The target is GILT-like protein 1 from Bicyclus anynana.

Target sequence: FREGAWSLTEVRLRKTKGVDGHTRYPPDRRILLENENFSISRKNTVVLKVLYESLCPASADFFSGQLQPTVEALGTRVKVIMNPYGNAETKHFRGIYKFSCQHGPEECYGNKLHACAIGIIRNNTRAVFYNSCLLKYSRKGEDSSMDFTTALNWCGYKHGVPIRQVWKCAHSRRGANLLQRFGRETHKLNIKYVPYVMLGDSSAMQDQATGNLIAAICQMLHYPPPVCGLNTDIRSSKTYL

Starting minibinder: DDDDEDDEDEREAARELFEFYEFFAAFLDNAKHFDPDDRELLRAFYYFYKLYKDNGDPFYLYVPASFFRHFLKRLERR

Modelled complex:
Amino acid sequence: FREGAWSLTEVRLRKTKGVDGHTRYPPDRRILLENENFSISRKNTVVLKVLYESLCPASADFFSGQLQPTVEALGTRVKVIMNPYGNAETKHFRGIYKFSCQHGPEECYGNKLHACAIGIIRNNTRAVFYNSCLLKYSRKGEDSSMDFTTALNWCGYKHGVPIRQVWKCAHSRRGANLLQRFGRETHKLNIKYVPYVMLGDSSAMQDQATGNLIAAICQMLHYPPPVCGLNTDIRSSKTYL
Amino acid sequence: DDDDEDDEDEREAARELFEFYEFFAAFLDNAKHFDPDDRELLRAFYYFYKLYKDNGDPFYLYVPASFFRHFLKRLERR
Repeated sequence: FREGAWSLTEVRLRKTKGVDGHTRYPPDRRILLENENFSISRKNTVVLKVLYESLCPASADFFSGQLQPTVEALGTRVKVIMNPYGNAETKHFRGIYKFSCQHGPEECYGNKLHACAIGIIRNNTRAVFYNSCLLKYSRKGEDSSMDFTTALNWCGYKHGVPIRQVWKCAHSRRGANLLQRFGRETHKLNIKYVPYVMLGDSSAMQDQATGNLIAAICQMLHYPPPVCGLNTDIRSSKTYL
Repeated sequence: DDDDEDDEDEREAARELFEFYEFFAAFLDNAKHFDPDDRELLRAFYYFYKLYKDNGDPFYLYVPASFFRHFLKRLERR
């Protein structure tokens, strides 16, 4: 079942449809107009939610190996909702939020950086690339490893993000407020591990989503782009799992 | 007040380093023996110096030191 995200895609498609009377839709427009499900279900966007932690090696592997390549290949056909809270805990007293994070206080800071980037970077794809960059360069034990302040600036350079705004957010009450909101959403989902991946509102496909994300999303798209055919060739020659 | 002298010494040192790396950046544009990531780190160093120069915000002057230290660490491993 594909939920929620279809509404945004369908709104964009309806606006395009109304402009000049010419078909800018897929070749089979009459079938689309005759099928009420297609008017609602021009489902060319899959919503992906990923719950993760800023210092989790598996989270970094998922972003670099699956998420970033998928967003690069599929563009607006995937809408990514990032939630950088993970297995943290929040204590709240009189409006002050204090966090305990699985990988220590440095992870709490990194999680706030990710949360602030999500709140500040308006372009969803750029926010994904920026946070993927943060995960890559904050990974411990690598020659390229950086502390989060260095990674924030480096990744901001690489992806053209407002570095000072992200930094100020992460060092202020705004960053804590953003992170605790991600924490509330995380607790509602009662996750057992990170990275935790949902396609639509379903968590049923964890192995497929983490093993071959682009293929999993391609199967959900109503109009898969040509790159989905390339992944089909790879699937037919190799067992996934 | 004591911080003013230390800040000016650090700014002058950073300025001299940027001037050195402007020369070195022109060299790097023509030198294929440097790793692309190392060249990009030097360009990032220069980028933040230009941001400082263009708007006078000392935030951007303190960033390059960490990039330079990181770059030197990578050169030692090569």

All structures and binding outcomes here come from computer prediction, not from measurement.

Q: In the first round, is E40D predicted to strengthen or weaken binding?

A: It is predicted to weaken it. The substitution shortens an acidic side chain in the binder's second helix. Neither design docks convincingly, so contacts cannot explain the difference. The starting design remains the parent.

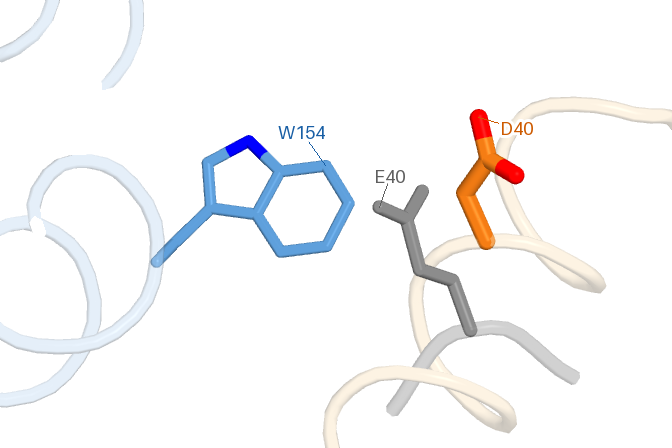
E40D near target Trp154, with the old binder laid onto the new pose; old side chains are gray, new ones orange and target residues blue. The close-ups each come from a single predicted structure, whose polar contacts are dashed; the discussion ignores those that don't recur across predictions.

Q: Does the model say E40D+L41E+D57A helps or hurts binding?

A: Predicted binding suffers. The variant also puts a charge in place of a second-helix leucine and removes one from a loop. With no reliable pose before or after, the cause is unclear. The parent stays.

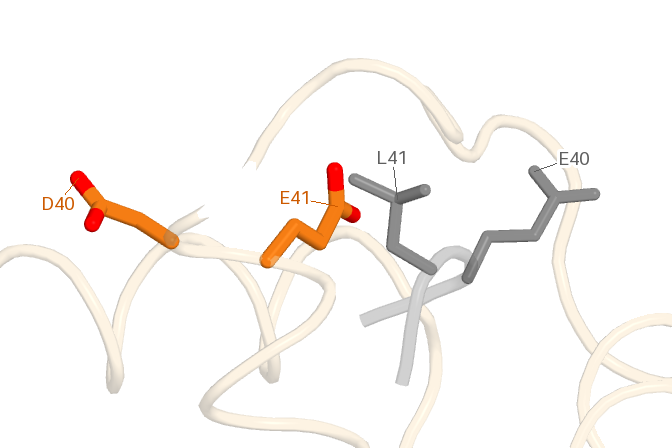
E40D+L41E, with the old binder laid onto the new pose and no target residue close enough to draw.

Q: Relative to the parent, would D37M+L51I+D54R be expected to raise or lower binding?

A: Raise it greatly. All three sit in the second helix. The parent has no settled pose, but now binder Met37 rests against target Trp154, while binder Ile51 and Arg54 make no lasting contact. Methionine plausibly suits an aromatic ring better than aspartate does, though no substitution is tested alone. This becomes the parent.

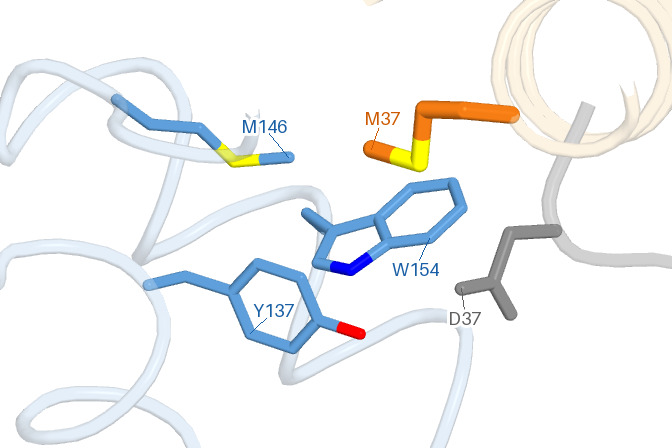
D37M with target Tyr137, Met146 and Trp154.

Q: How does predicted binding shift, if at all, with S66N?

A: It hardly shifts. The pose moves, but in the binder's third helix asparagine, like serine, touches target Thr150 and hydrogen-bonds to target Asn153. Either small polar residue seems adequate. The parent is kept.

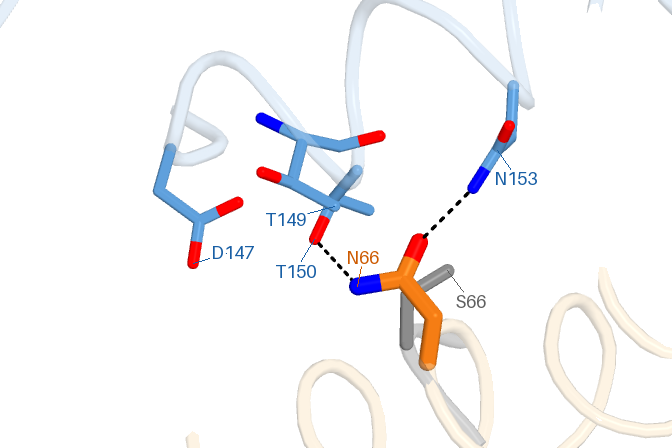
S66N with target Asp147, Thr149, Thr150 and Asn153.

Q: Is D57N+R69N+R77M predicted to strengthen or weaken binding?

A: It is predicted to weaken it. Binder Asp57 forms a salt bridge with target Arg164, which neutral asparagine only grazes. In the third helix, Met77 cannot replace Arg77's hydrogen bond to the target's Asp143 backbone, and position 69 has no steady contact either way.

The pose shifts, also breaking binder His70's bond to the target's Ser145 backbone and binder Arg74's salt bridge with Asp143. These polar losses probably add up. The parent stays.

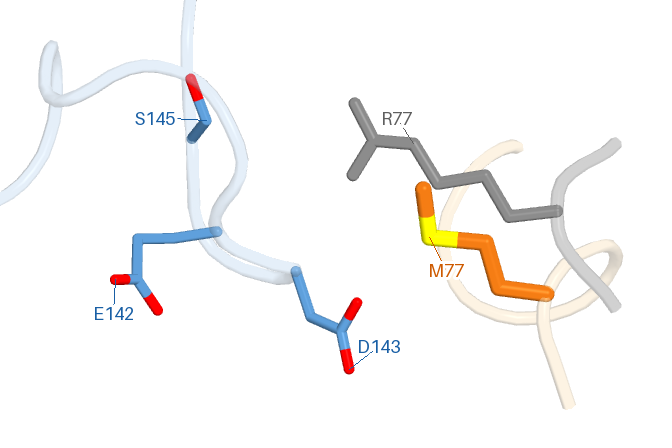
R77M with target Glu142, Asp143 and Ser145.

Q: Should we expect E40I+A44V+H70S to help or hurt binding?

A: Predicted binding suffers badly. In the parent, Glu40 and Ala44 lie against target Trp154 and Tyr157, with Glu40 hydrogen-bonding to the tyrosine. Binder His70 touches target Met146 and Thr150 and bonds to the Ser145 backbone.

The variant has no dependable pose. Isoleucine cannot make glutamate's bond, valine may crowd the rings, and serine has less reach than histidine, but these effects cannot be separated. The parent stays.

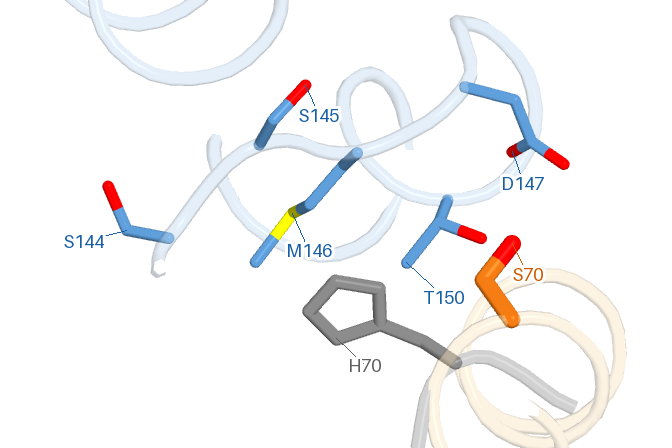
H70S with target Ser144, Ser145, Met146, Asp147 and Thr150, the variant laid onto the earlier design's pose.

Q: Would F48Y be expected to raise or lower binding?

A: Raise it. Phe48, in the binder's second helix, lies against target Tyr157 and Ile163. Tyrosine keeps those contacts, adds Asn153, and hydrogen-bonds to the target backbone at Asn153 and Tyr157. Binder Asp57 also settles against target Arg164. The hydroxyl likely adds a polar anchor without sacrificing the ring's packing. This becomes the parent.

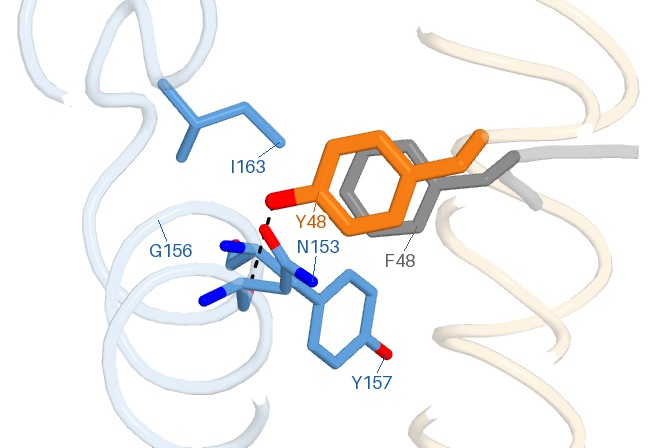
F48Y with target Asn153, Gly156, Tyr157 and Ile163.

Q: What happens to predicted binding with F67L?

A: It shifts upward. Phe67, in the binder's third helix, touches target Thr150, Asn153 and Trp154, and leucine keeps only the latter two. Binder Val63 trades its packing on target Asn153 and Ile163 for a backbone hydrogen bond to Asn153 and contact with Trp167. Binder Pro64 now meets Asn153 too. The smaller side chain may let the helix seat better. This becomes the parent.

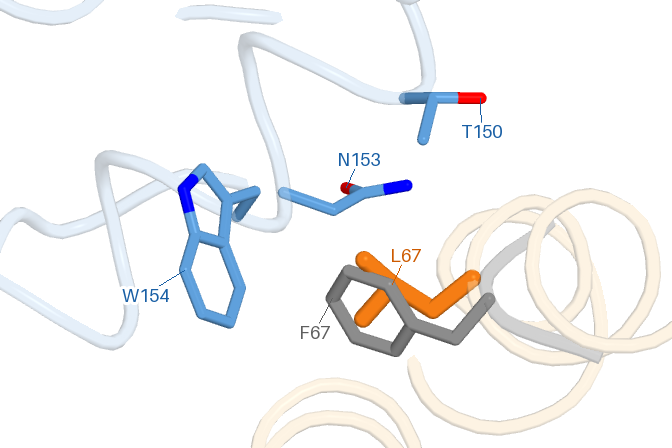
F67L with target Thr150, Asn153 and Trp154.

Q: Is A44Y predicted to strengthen or weaken binding?

A: It is predicted to weaken it sharply. Tyrosine keeps alanine's contacts with target Trp154 and Tyr157 and adds Asn153, but the pose shifts. Binder Glu40 and Arg43 gain packing on Tyr157, and Glu40 pairs with target Lys158.

Meanwhile, binder Tyr60 leaves target Arg164, and binder Val63 loses its Asn153 bond and Trp167 contact. A bulky ring here probably levers the third helix out of place, outweighing the gains. The parent stays.

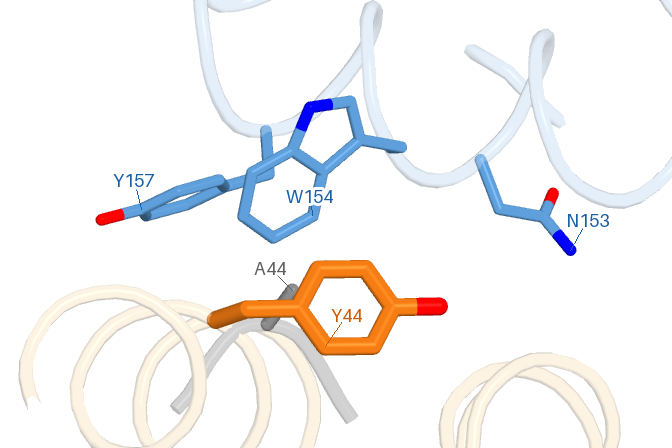
A44Y with target Asn153, Trp154 and Tyr157.

Q: In the model, does Y60R help or hurt binding?

A: Predicted binding suffers badly. Tyr60, in the binder's third helix, lies against target Arg164, whereas arginine finds no steady partner, perhaps because like charges repel.

The pose moves and binder Met37 reaches target Tyr137, but binder Phe59 loses target Ile163. Binder Val63 slips back to packing on Asn153 and Ile163, giving up its hydrogen bond and Trp167. The parent stays.

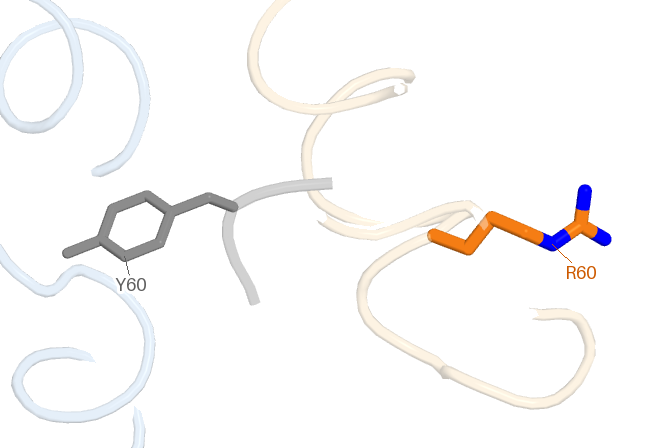
Y60R, with the old binder laid onto the new pose and no target residue close enough to draw.

Q: Relative to the parent, would F59Y+P64K+R77K be expected to raise or lower binding?

A: Lower it. In the binder's third helix, Tyr59 keeps phenylalanine's contacts with target Ile163, Arg164 and Trp167. However, Lys64 loses proline's contact with target Asn153, and Lys77 only brushes target Asp143, whose backbone the arginine bonded to.

As the pose shifts, binder Asp57 and Tyr60 stop packing on Arg164, and binder Val63 swaps its hydrogen bond for packing on Asn153 and Ile163. No single substitution can be blamed. The parent stays.

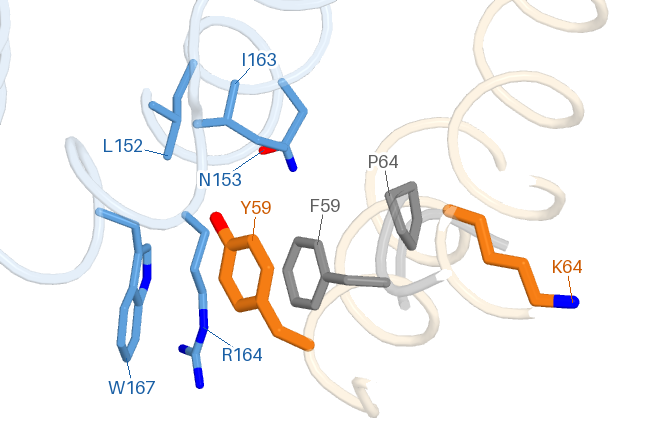
F59Y+P64K with target Leu152, Asn153, Ile163, Arg164 and Trp167, the old binder laid onto the new pose.

Q: How does predicted binding shift, if at all, with D9E?

A: It stays about level. Neither acid has a lasting target contact from the binder's first helix. Binder Arg74 gains a hydrogen bond to the target's Asp143 backbone, without evident benefit. The parent is kept.

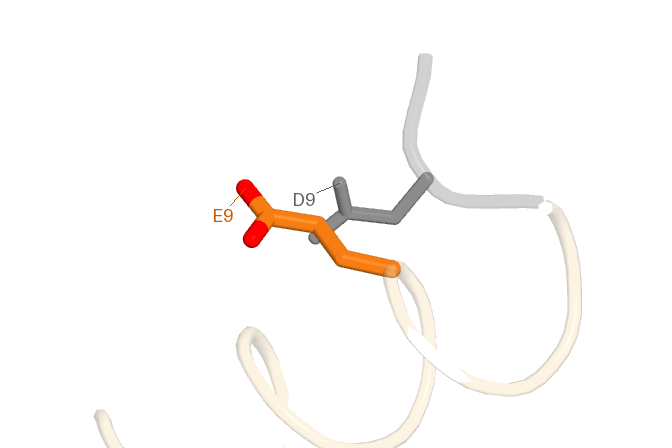
D9E, with the old binder laid onto the new pose and no target residue close enough to draw.

Q: Is D4E+E40D+K50L predicted to strengthen or weaken binding?

A: Neither; predicted binding stays about the same. Binder positions 4 and 50 make no steady contact before or after. Asp40 still touches target Trp154 but loses glutamate's bond to Tyr157, while the pose shifts and binder Arg74 bonds to the target's Asp143 backbone. The Tyr157 bond thus looks dispensable here, although E40D alone hurt the prediction for the starting design. The parent stays.

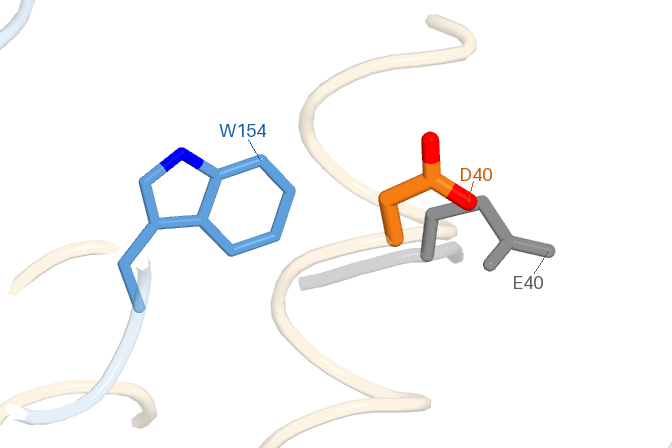
E40D near target Trp154, with the old binder laid onto the new pose.

Q: Should we expect A13I to help or hurt binding?

A: The prediction is essentially neutral. The larger side chain, like alanine, finds no target partner from the binder's first helix. Binder Arg74's bond to the target's Asp143 backbone appears again, and the parent is kept.

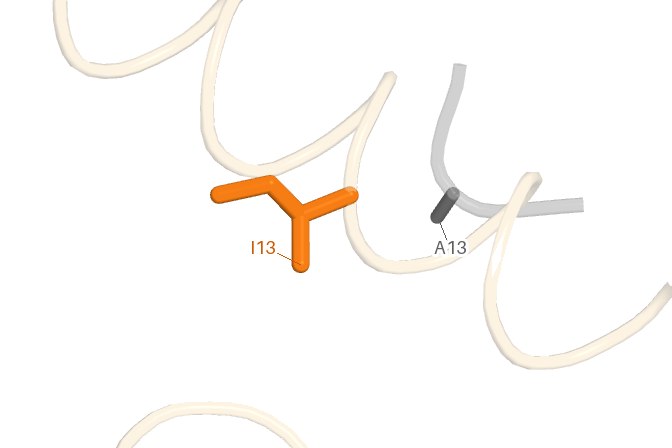
A13I, with the old binder laid onto the new pose and no target residue close enough to draw.

Q: Would N55T be expected to raise or lower binding?

A: Neither; it would likely leave binding unchanged. This position ends the binder's second helix, and neither polar side chain steadily engages the target. The parent stays.

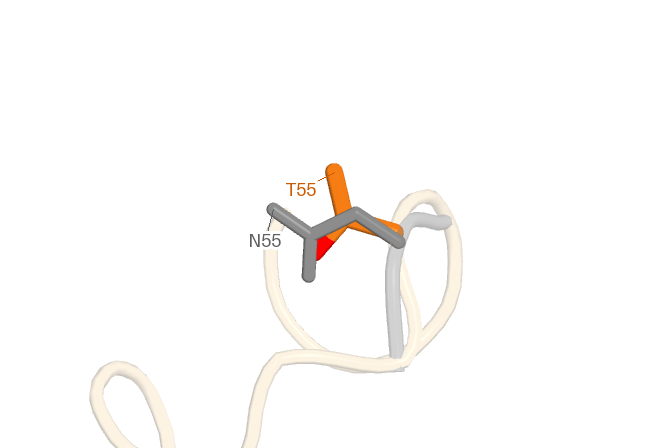
N55T, with no target residue close enough to draw.

Q: What happens to predicted binding with M37L?

A: It changes little. Leucine keeps methionine's contact with target Trp154 and adds Ser144. In the shifted pose, binder His70 and Arg74 bond to the target backbone at Ser145 and Asp143, respectively.

Against that, binder Leu41 leaves Trp154, binder Ser66 loses its bond to target Thr150, and binder Asp35 approaches the like-charged Asp143. Gains and losses appear to cancel, and the parent stays.

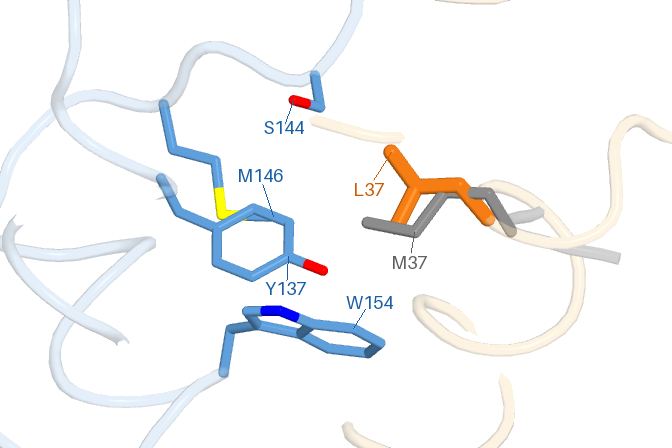
M37L with target Tyr137, Ser144, Met146 and Trp154.

The best design overall carries D37M+L51I+D54R+F48Y+F67L. It has a confidently modelled interface and is predicted to bind far better than the starting design.

Final sequence: DDDDEDDEDEREAARELFEFYEFFAAFLDNAKHFDPMDRELLRAFYYYYKIYKRNGDPFYLYVPASLFRHFLKRLERR

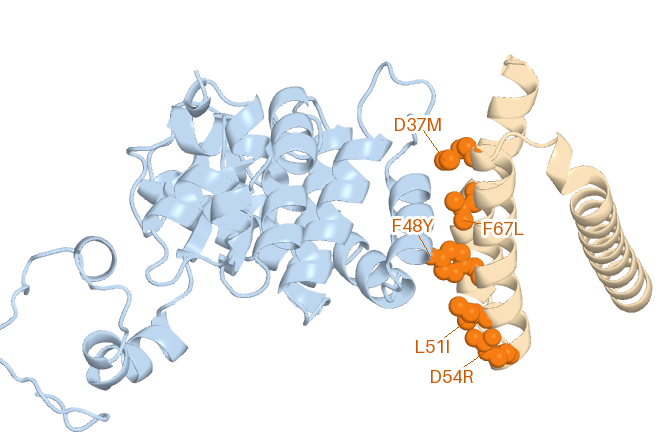
The whole final complex, with the target pale blue, the binder pale orange and side chains that differ from the start as orange spheres.

Against target Trp154 and Tyr157, the predictions favor a largely nonpolar binder face: methionine or leucine at 37, Leu41, Tyr47 and a small Ala44, with an acid at 40 alongside. Around target Asn153, they favor tyrosine at 48 for its ring and hydroxyl, leucine over phenylalanine at 67, and serine or asparagine at 66, with Val63 and Pro64 seated close by.

Around target Arg164, the favored designs pair an acidic Asp57 with aromatic Phe59 and Tyr60. They also keep binder His70 against target Met146 and Thr150, and binder Arg77 bonded to the target's Asp143 backbone, though these two are changed only in combinations.

The predictions argue against bulk at binder position 44, positive charge at 60, and combinations that strip away the polar contacts at 57, 70 and 77. The substitutions tried in the first helix make little difference.